Researcher: The surface this nanobody covers is a mostly helical patch, mixing charged and nonpolar side chains, on an LpdD-like chaperone-like domain-containing protein from Paenibacillus.

The target sequence is MSETYNEAVLPGADIRVEAIRQGRDWLFLVSGGDAHIGAVSTSWIEAGQWKVATHTVPGHREDELSAAMALHAAEALGTTVTVAAGIHYDKLRKEDIAEVVEQAWRRFTIELDRVSR

The starting nanobody is EVQLLESGGGEVQPGGSLRLSCAASGFRLRVYIMSWYRQAPGKQREWVSTIGLQGETKYAESVKGRFTISRDNAKNTLYLQMSSLRAEDTAVYYCATHYRRSNLYSPEGVSYWGQGTLVTVKP

Structure prediction before any mutation:
Amino acid sequence: MSETYNEAVLPGADIRVEAIRQGRDWLFLVSGGDAHIGAVSTSWIEAGQWKVATHTVPGHREDELSAAMALHAAEALGTTVTVAAGIHYDKLRKEDIAEVVEQAWRRFTIELDRVSR
Amino acid sequence: EVQLLESGGGEVQPGGSLRLSCAASGFRLRVYIMSWYRQAPGKQREWVSTIGLQGETKYAESVKGRFTISRDNAKNTLYLQMSSLRAEDTAVYYCATHYRRSNLYSPEGVSYWGQGTLVTVKP
Repeated sequence: MSETYNEAVLPGADIRVEAIRQGRDWLFLVSGGDAHIGAVSTSWIEAGQWKVATHTVPGHREDELSAAMALHAAEALGTTVTVAAGIHYDKLRKEDIAEVVEQAWRRFTIELDRVSR
Repeated sequence: EVQLLESGGGEVQPGGSLRLSCAASGFRLRVYIMSWYRQAPGKQREWVSTIGLQGETKYAESVKGRFTISRDNAKNTLYLQMSSLRAEDTAVYYCATHYRRSNLYSPEGVSYWGQGTLVTVKP
């Protein structure tokens, strides 16, 4: 009985990733749960080196995720990328947090693959 | 379905060369950091080499100067050119994907594993 859940019940099952083109550059919106923006990161190339800058909303912890995703996508696409991340789930256990991060990366990489074509 | 399929393994004399291939299906290699790992009999799986999104390469000290990792994104294929092979290189070789940078040089950072291909360096 309890094994038949819709995706909104599982940790991270409702994570969505949307890519928006800005000329040759990209913005990715990563959202899940009671989503609102927790961090925004932009990655760009400067003198042959990829750089990352992050703005974090106080009290939020998406900064590491958005920064890593922006850098990853910018390197993969060869363009400037911004990632805005808003993932919020109440009452997560520690192992649930790892699963949410894993699902976010899976969904992000699927969308990245789509736009890289 | 996502798959990684290694080929090119076999028996070779010491000092010989082999080229391993890893064909990906169900996704584009372009968006992954890619690695080779190997597992010798009775040992744990160990990192061999990694190639990054911009083509930057890194090698385990034991293979540096003898192995060359490369990728061909148009063919969706990762390669490992092995030369100057030694008995201690005998192992099953696995290609692996990473979709993030954490734990890049250890098995727990791998997102997907290939099936493996056996390399045997004979006396």

Modeller: All structures and binding outcomes here are computed predictions, with no assay behind them. Numbering is sequential along each chain and follows no antibody scheme.

Researcher: How does p.Arg30His + p.Tyr32His, in the binder's CDR1 loop, compare with the start?

Modeller: Computed binding goes down sharply. In the start, Arg30 hydrogen-bonds to the backbone of target Ala76, and Tyr32 rests against target Thr109. The mutant cannot be placed reliably, so its contacts are unknown, and neither histidine can be blamed alone.

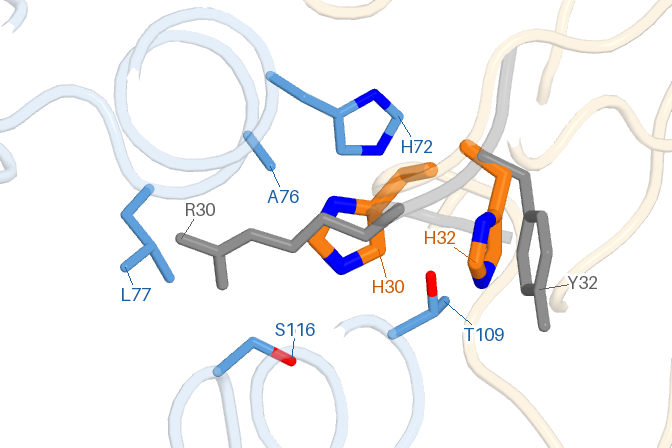
The p.Arg30His + p.Tyr32His mutant is overlaid on the earlier pose, with old side chains gray, new ones orange and target residues, including Ala76 and Thr109, blue. Dashes in these pictures mark polar contacts in a single prediction; the text follows the consensus of the predictions, so the two can differ.

Researcher: What about p.Arg100Tyr in CDR3?

Modeller: It is a far poorer predicted binder. Arg100 forms a salt bridge with target Glu102 and lies against target Trp105. Tyrosine gives no dependable pose, perhaps because its rigid, neutral ring replaces neither the charge nor the flexible reach.

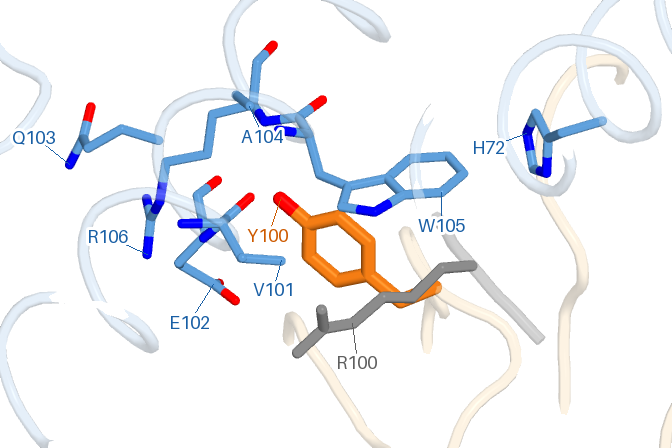
The p.Arg100Tyr mutant is overlaid on the earlier pose near target Glu102 and Trp105.

Researcher: And p.Leu53Tyr + p.Tyr99Ile, across CDR2 and CDR3?

Modeller: The pair is predicted to diminish binding greatly. Leu53 fits against target His72, Glu75 and Ala76. Tyr99 covers target Glu102, Arg106 and Thr109, and its backbone bonds to His72. Enlarging one side chain and shrinking the other may spoil the fit, but the new arrangement is uncertain.

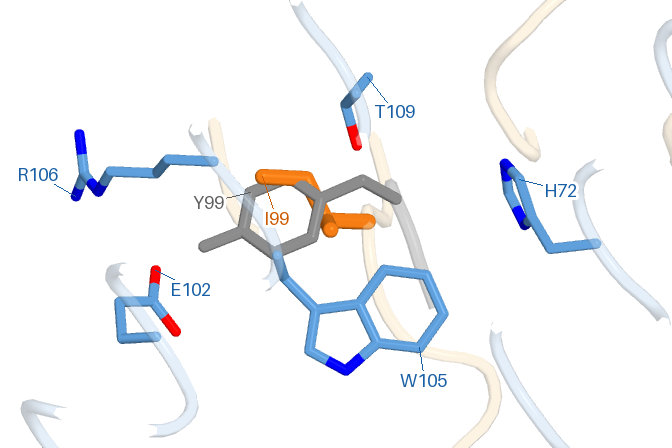
The p.Tyr99Ile substitution is overlaid on the earlier pose beside target Glu102, Arg106 and Thr109.

Researcher: What does p.Leu29Ile + p.Glu108Ser do, in CDR1 and CDR3?

Modeller: Computed binding goes up, making this the running best. Neither position holds a steady target contact before or after. Altered branching or the removal of a negative charge might help the loops settle, but the contacts don't explain the gain.

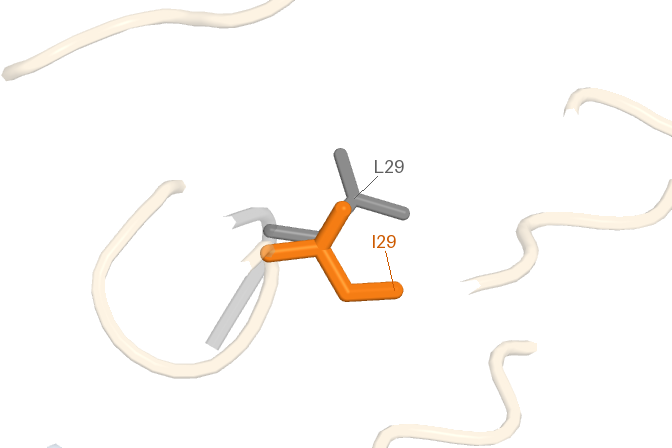
The p.Leu29Ile substitution appears with no target residue close enough to draw.

Researcher: On that background, how does p.Arg100Gly fare?

Modeller: It is a poorer predicted binder. Glycine makes a backbone hydrogen bond to target His72 but gives up the Glu102 salt bridge and Trp105 packing, apparently a poor trade. Binder Arg28 also loses its backbone bond to target Asp113.

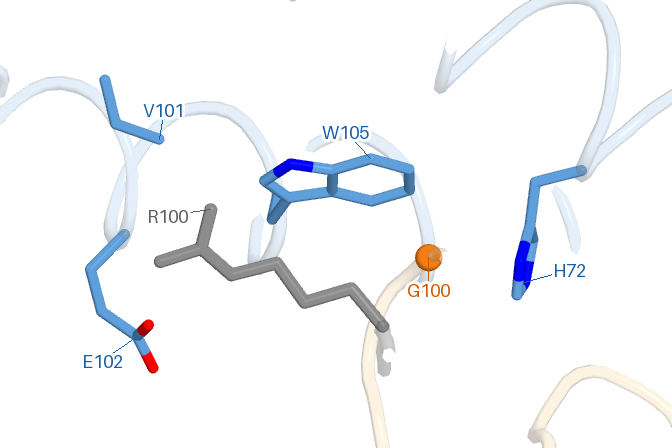
The p.Arg100Gly substitution is shown with target His72, Glu102 and Trp105.

Researcher: What happens with p.Arg28Tyr in CDR1?

Modeller: Computed binding goes down steeply, with no trustworthy pose. In the running best, Arg28 bonds through its backbone to target Asp113 and leans on target Arg117. Tyrosine has the same backbone, so side-chain shape or charge probably matters.

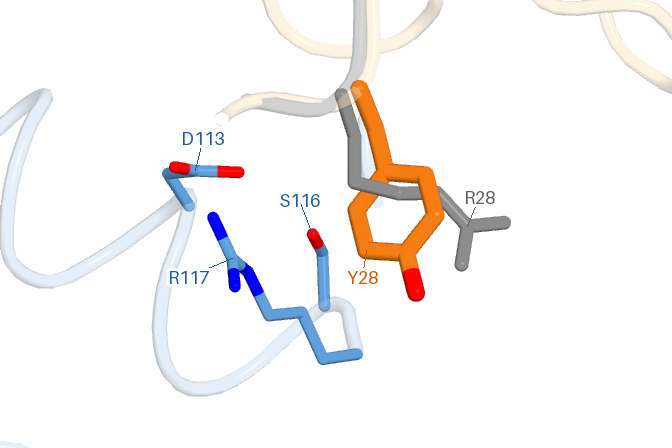
The p.Arg28Tyr mutant is overlaid on the earlier pose near target Asp113, Ser116 and Arg117.

Researcher: And p.Gln54Glu + p.Arg100His?

Modeller: Together they are predicted to diminish binding. In CDR2, Glu54 keeps glutamine's hydrogen bond to target Trp50, but stops packing against Trp50 and Glu75 and loses the bond to Glu75's backbone, possibly through repulsion between acids. His100 still touches target Trp105, but the Glu102 salt bridge becomes a hydrogen bond. Either change could be responsible.

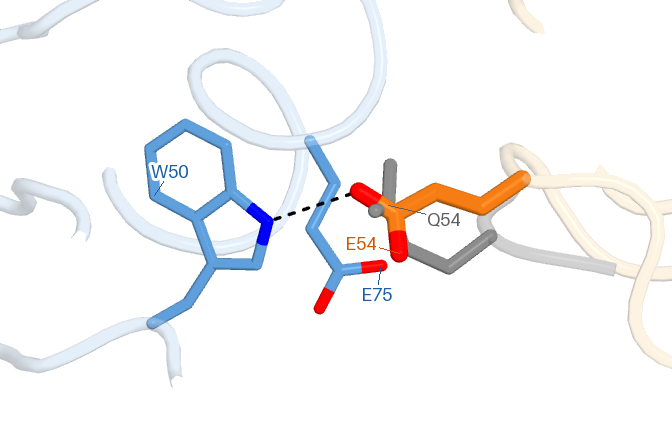
The p.Gln54Glu substitution is shown beside target Trp50 and Glu75.

Researcher: How about p.Ser102Asp in CDR3?

Modeller: Computed binding goes down. Neither side chain touches the target consistently, so contacts offer no explanation. The added negative charge may be unwelcome near the target's Glu102.

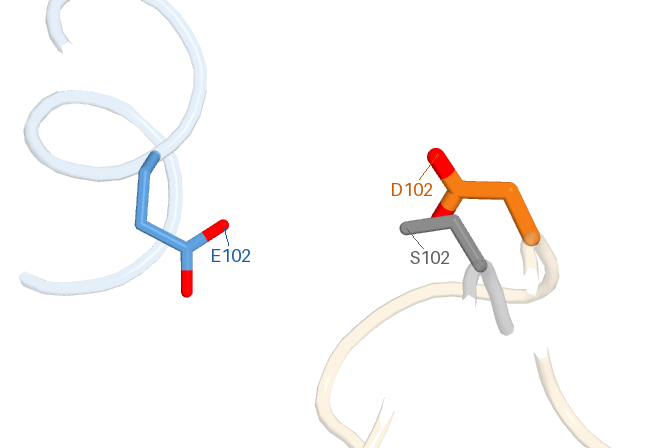
The binder's p.Ser102Asp substitution appears with target Glu102.

Researcher: What does p.Leu53Thr give?

Modeller: A much poorer predicted binder, with no settled placement. Threonine is shorter and more polar, and probably cannot fill leucine's space against target His72, Glu75 and Ala76.

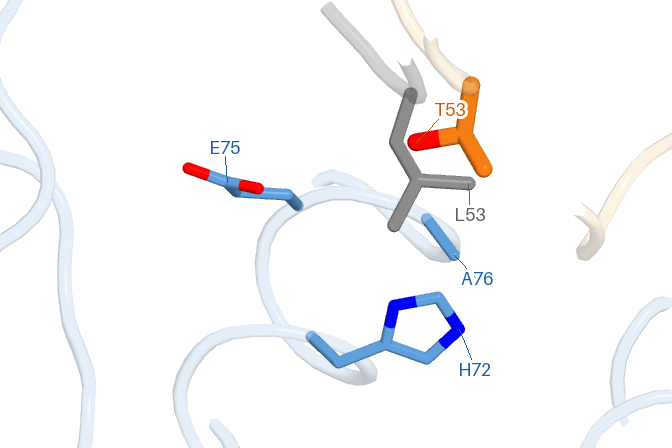
Target His72, Glu75 and Ala76 are drawn around p.Leu53Thr.

Researcher: And p.Arg30Leu + p.Leu53Val?

Modeller: These are predicted to diminish binding severely, leaving the pose unresolved. Arg30 bonds to the target backbone at Ala76 and Leu77, which a leucine side chain cannot do. Valine stays nonpolar but has less reach toward target His72, Glu75 and Ala76. Their effects cannot be separated.

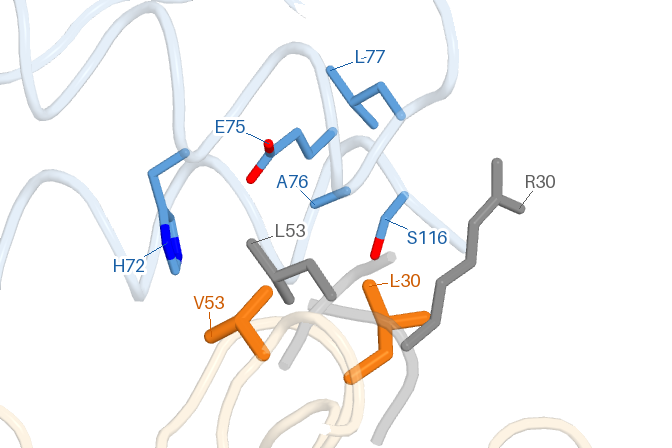
The p.Arg30Leu + p.Leu53Val pair is shown with target His72, Glu75, Ala76 and Leu77.

Researcher: What about p.Met34Leu in CDR1?

Modeller: It is a better predicted binder and becomes the running best. Neither methionine nor leucine makes lasting contact with the target. This position usually faces a nanobody's core, so leucine may support the loop better, though that is an inference.

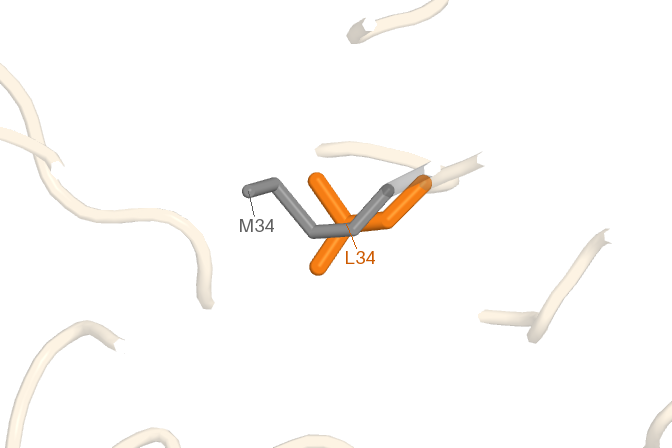
The p.Met34Leu substitution is shown with no target residue within drawing range.

Researcher: How does p.Tyr32Met compare with that?

Modeller: Computed binding is essentially unchanged, so the running best keeps tyrosine. Methionine rests against target Thr109 as tyrosine does, and binder Tyr99 gains a backbone bond to target His72. The Thr109 contact apparently needs no aromatic ring.

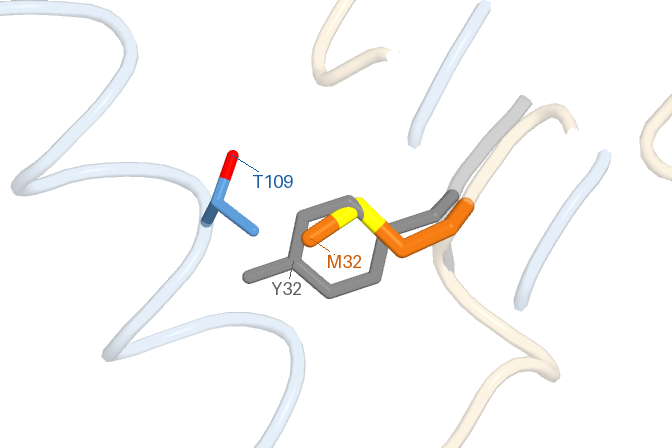
The p.Tyr32Met substitution appears beside target Thr109.

Researcher: And p.Arg28Glu + p.Leu53His?

Modeller: This is a far poorer predicted binder, whose contacts cannot be assigned. In the running best, Arg28 touches target Asp113 and Arg117 and bonds to the backbone of Ser116. Reversing its charge could disrupt that, while polar histidine could disturb the packing Leu53 provides around target His72.

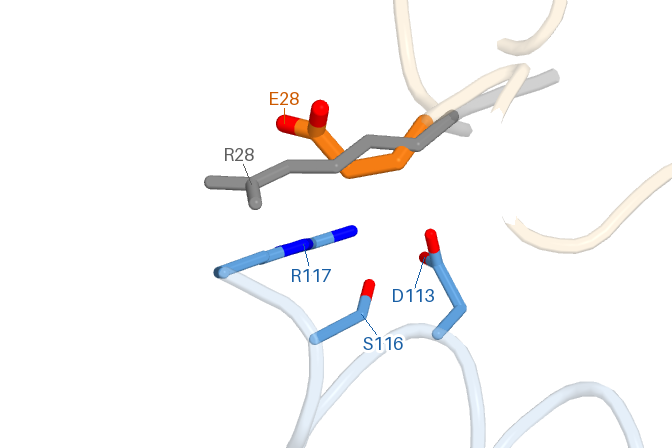
The p.Arg28Glu substitution is shown with target Asp113, Ser116 and Arg117.

Researcher: What comes of p.Arg30Phe + p.Gln54Phe?

Modeller: Computed binding goes far down, and no clear pose emerges. Arg30 bonds to the target backbone at Ala76, Leu77 and Ser116, and Gln54 does so at Glu75. Phenylalanine's ring cannot donate those hydrogen bonds, a plausible cost at either position.

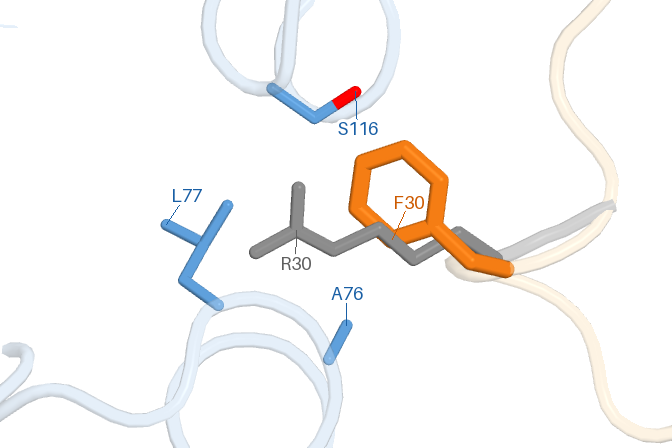
The p.Arg30Phe substitution is overlaid on the earlier pose near target Ala76, Leu77 and Ser116.

Researcher: How about p.Tyr99His + p.Arg101Phe in CDR3?

Modeller: They are predicted to diminish binding heavily, with placement uncertain. Tyr99 spreads across target Glu102, Trp105, Arg106 and Thr109, which a smaller ring may cover poorly. Arg101, salt-bridged to target Glu75 in the start, only grazes it in the running best, but losing its charge could still matter.

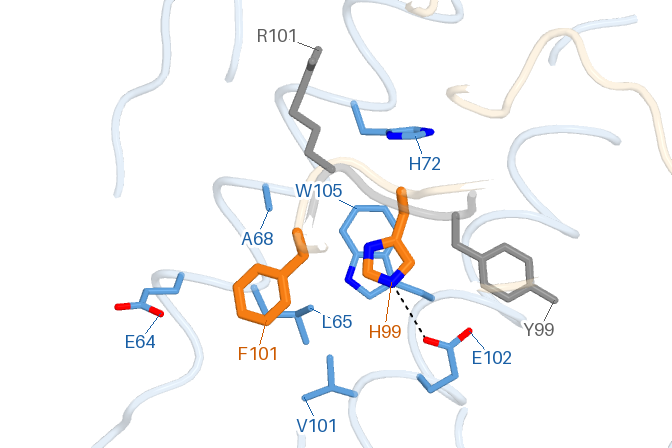
The p.Tyr99His + p.Arg101Phe pair appears with target residues including His72, Glu102 and Trp105.

Researcher: And p.Arg28Glu alone?

Modeller: Computed binding goes down drastically, again without a reliable pose, so this substitution is harmful even with Leu53 intact. An acid might seem a good partner for target Arg117, but it may be repelled by target Asp113 and cannot replace arginine as a donor to the Ser116 backbone.

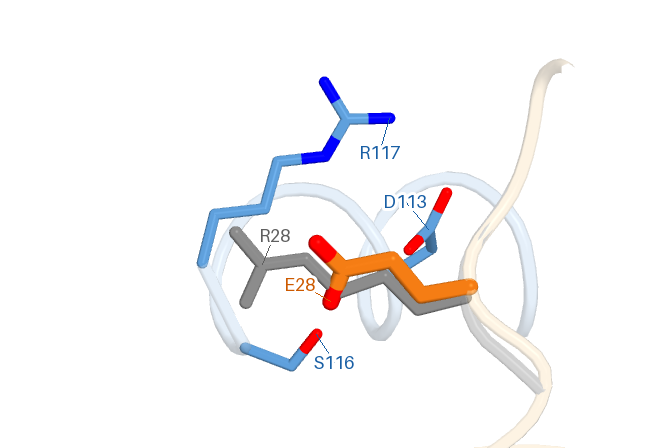
The p.Arg28Glu mutant is overlaid on the earlier pose beside target Asp113, Ser116 and Arg117.

Researcher: What does p.Leu104Ala + p.Tyr105Thr do in CDR3?

Modeller: It is predicted to boost binding and becomes the running best. Neither position engages the target steadily before or after, and binder Leu53 loses its contact with target Ala76. The contacts leave the gain unexplained, although smaller side chains might ease the loop's conformation.

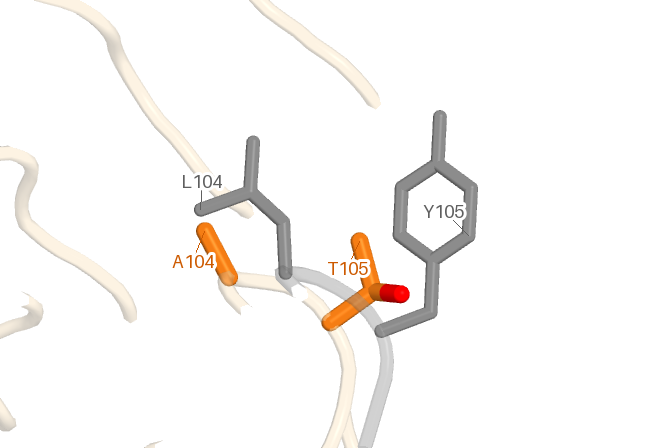
The p.Leu104Ala + p.Tyr105Thr pair appears with no target residue near enough to draw.

Researcher: Which design ranks highest overall?

Modeller: The one carrying p.Leu29Ile + p.Met34Leu + p.Leu104Ala + p.Tyr105Thr + p.Glu108Ser. It is a far better predicted binder than the start, with a confidently modelled interface.

Its sequence is EVQLLESGGGEVQPGGSLRLSCAASGFRIRVYILSWYRQAPGKQREWVSTIGLQGETKYAESVKGRFTISRDNAKNTLYLQMSSLRAEDTAVYYCATHYRRSNATSPSGVSYWGQGTLVTVKP

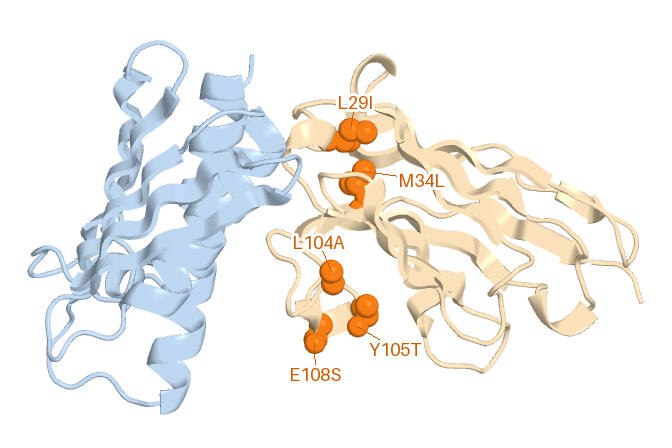
The whole final complex shows the target in pale blue, the binder in pale orange and side chains differing from the start as orange spheres.

Researcher: So what does this target want from a binder?

Modeller: In CDR1, the predictions favor long, positive hydrogen-bond donors: Arg28 beside target Asp113 and Arg117, and Arg30 reaching the target backbone at Ala76, Leu77 and Ser116. Binder Val31 packs against target Ala76, Leu112 and Asp113, and binder Ile33 against His72, though neither is varied. Position 32 accepts tyrosine or methionine against target Thr109.

In CDR2, they favor nonpolar Leu53 against target His72 and Glu75, and neutral, polar Gln54 bonding to target Trp50 and the Glu75 backbone. In CDR3, they favor Tyr99's broad ring across the target helix and positive Arg100 at target Glu102 and Trp105. The evidence for positions 30, 54 and 99 comes only from paired substitutions.

The predictions argue against acids at binder positions 28 and 102, tyrosine at 28 or 100, glycine at 100 and threonine at 53. They favor keeping the contact residues and adjusting their neighbors, since every computed gain comes from positions without steady target contact.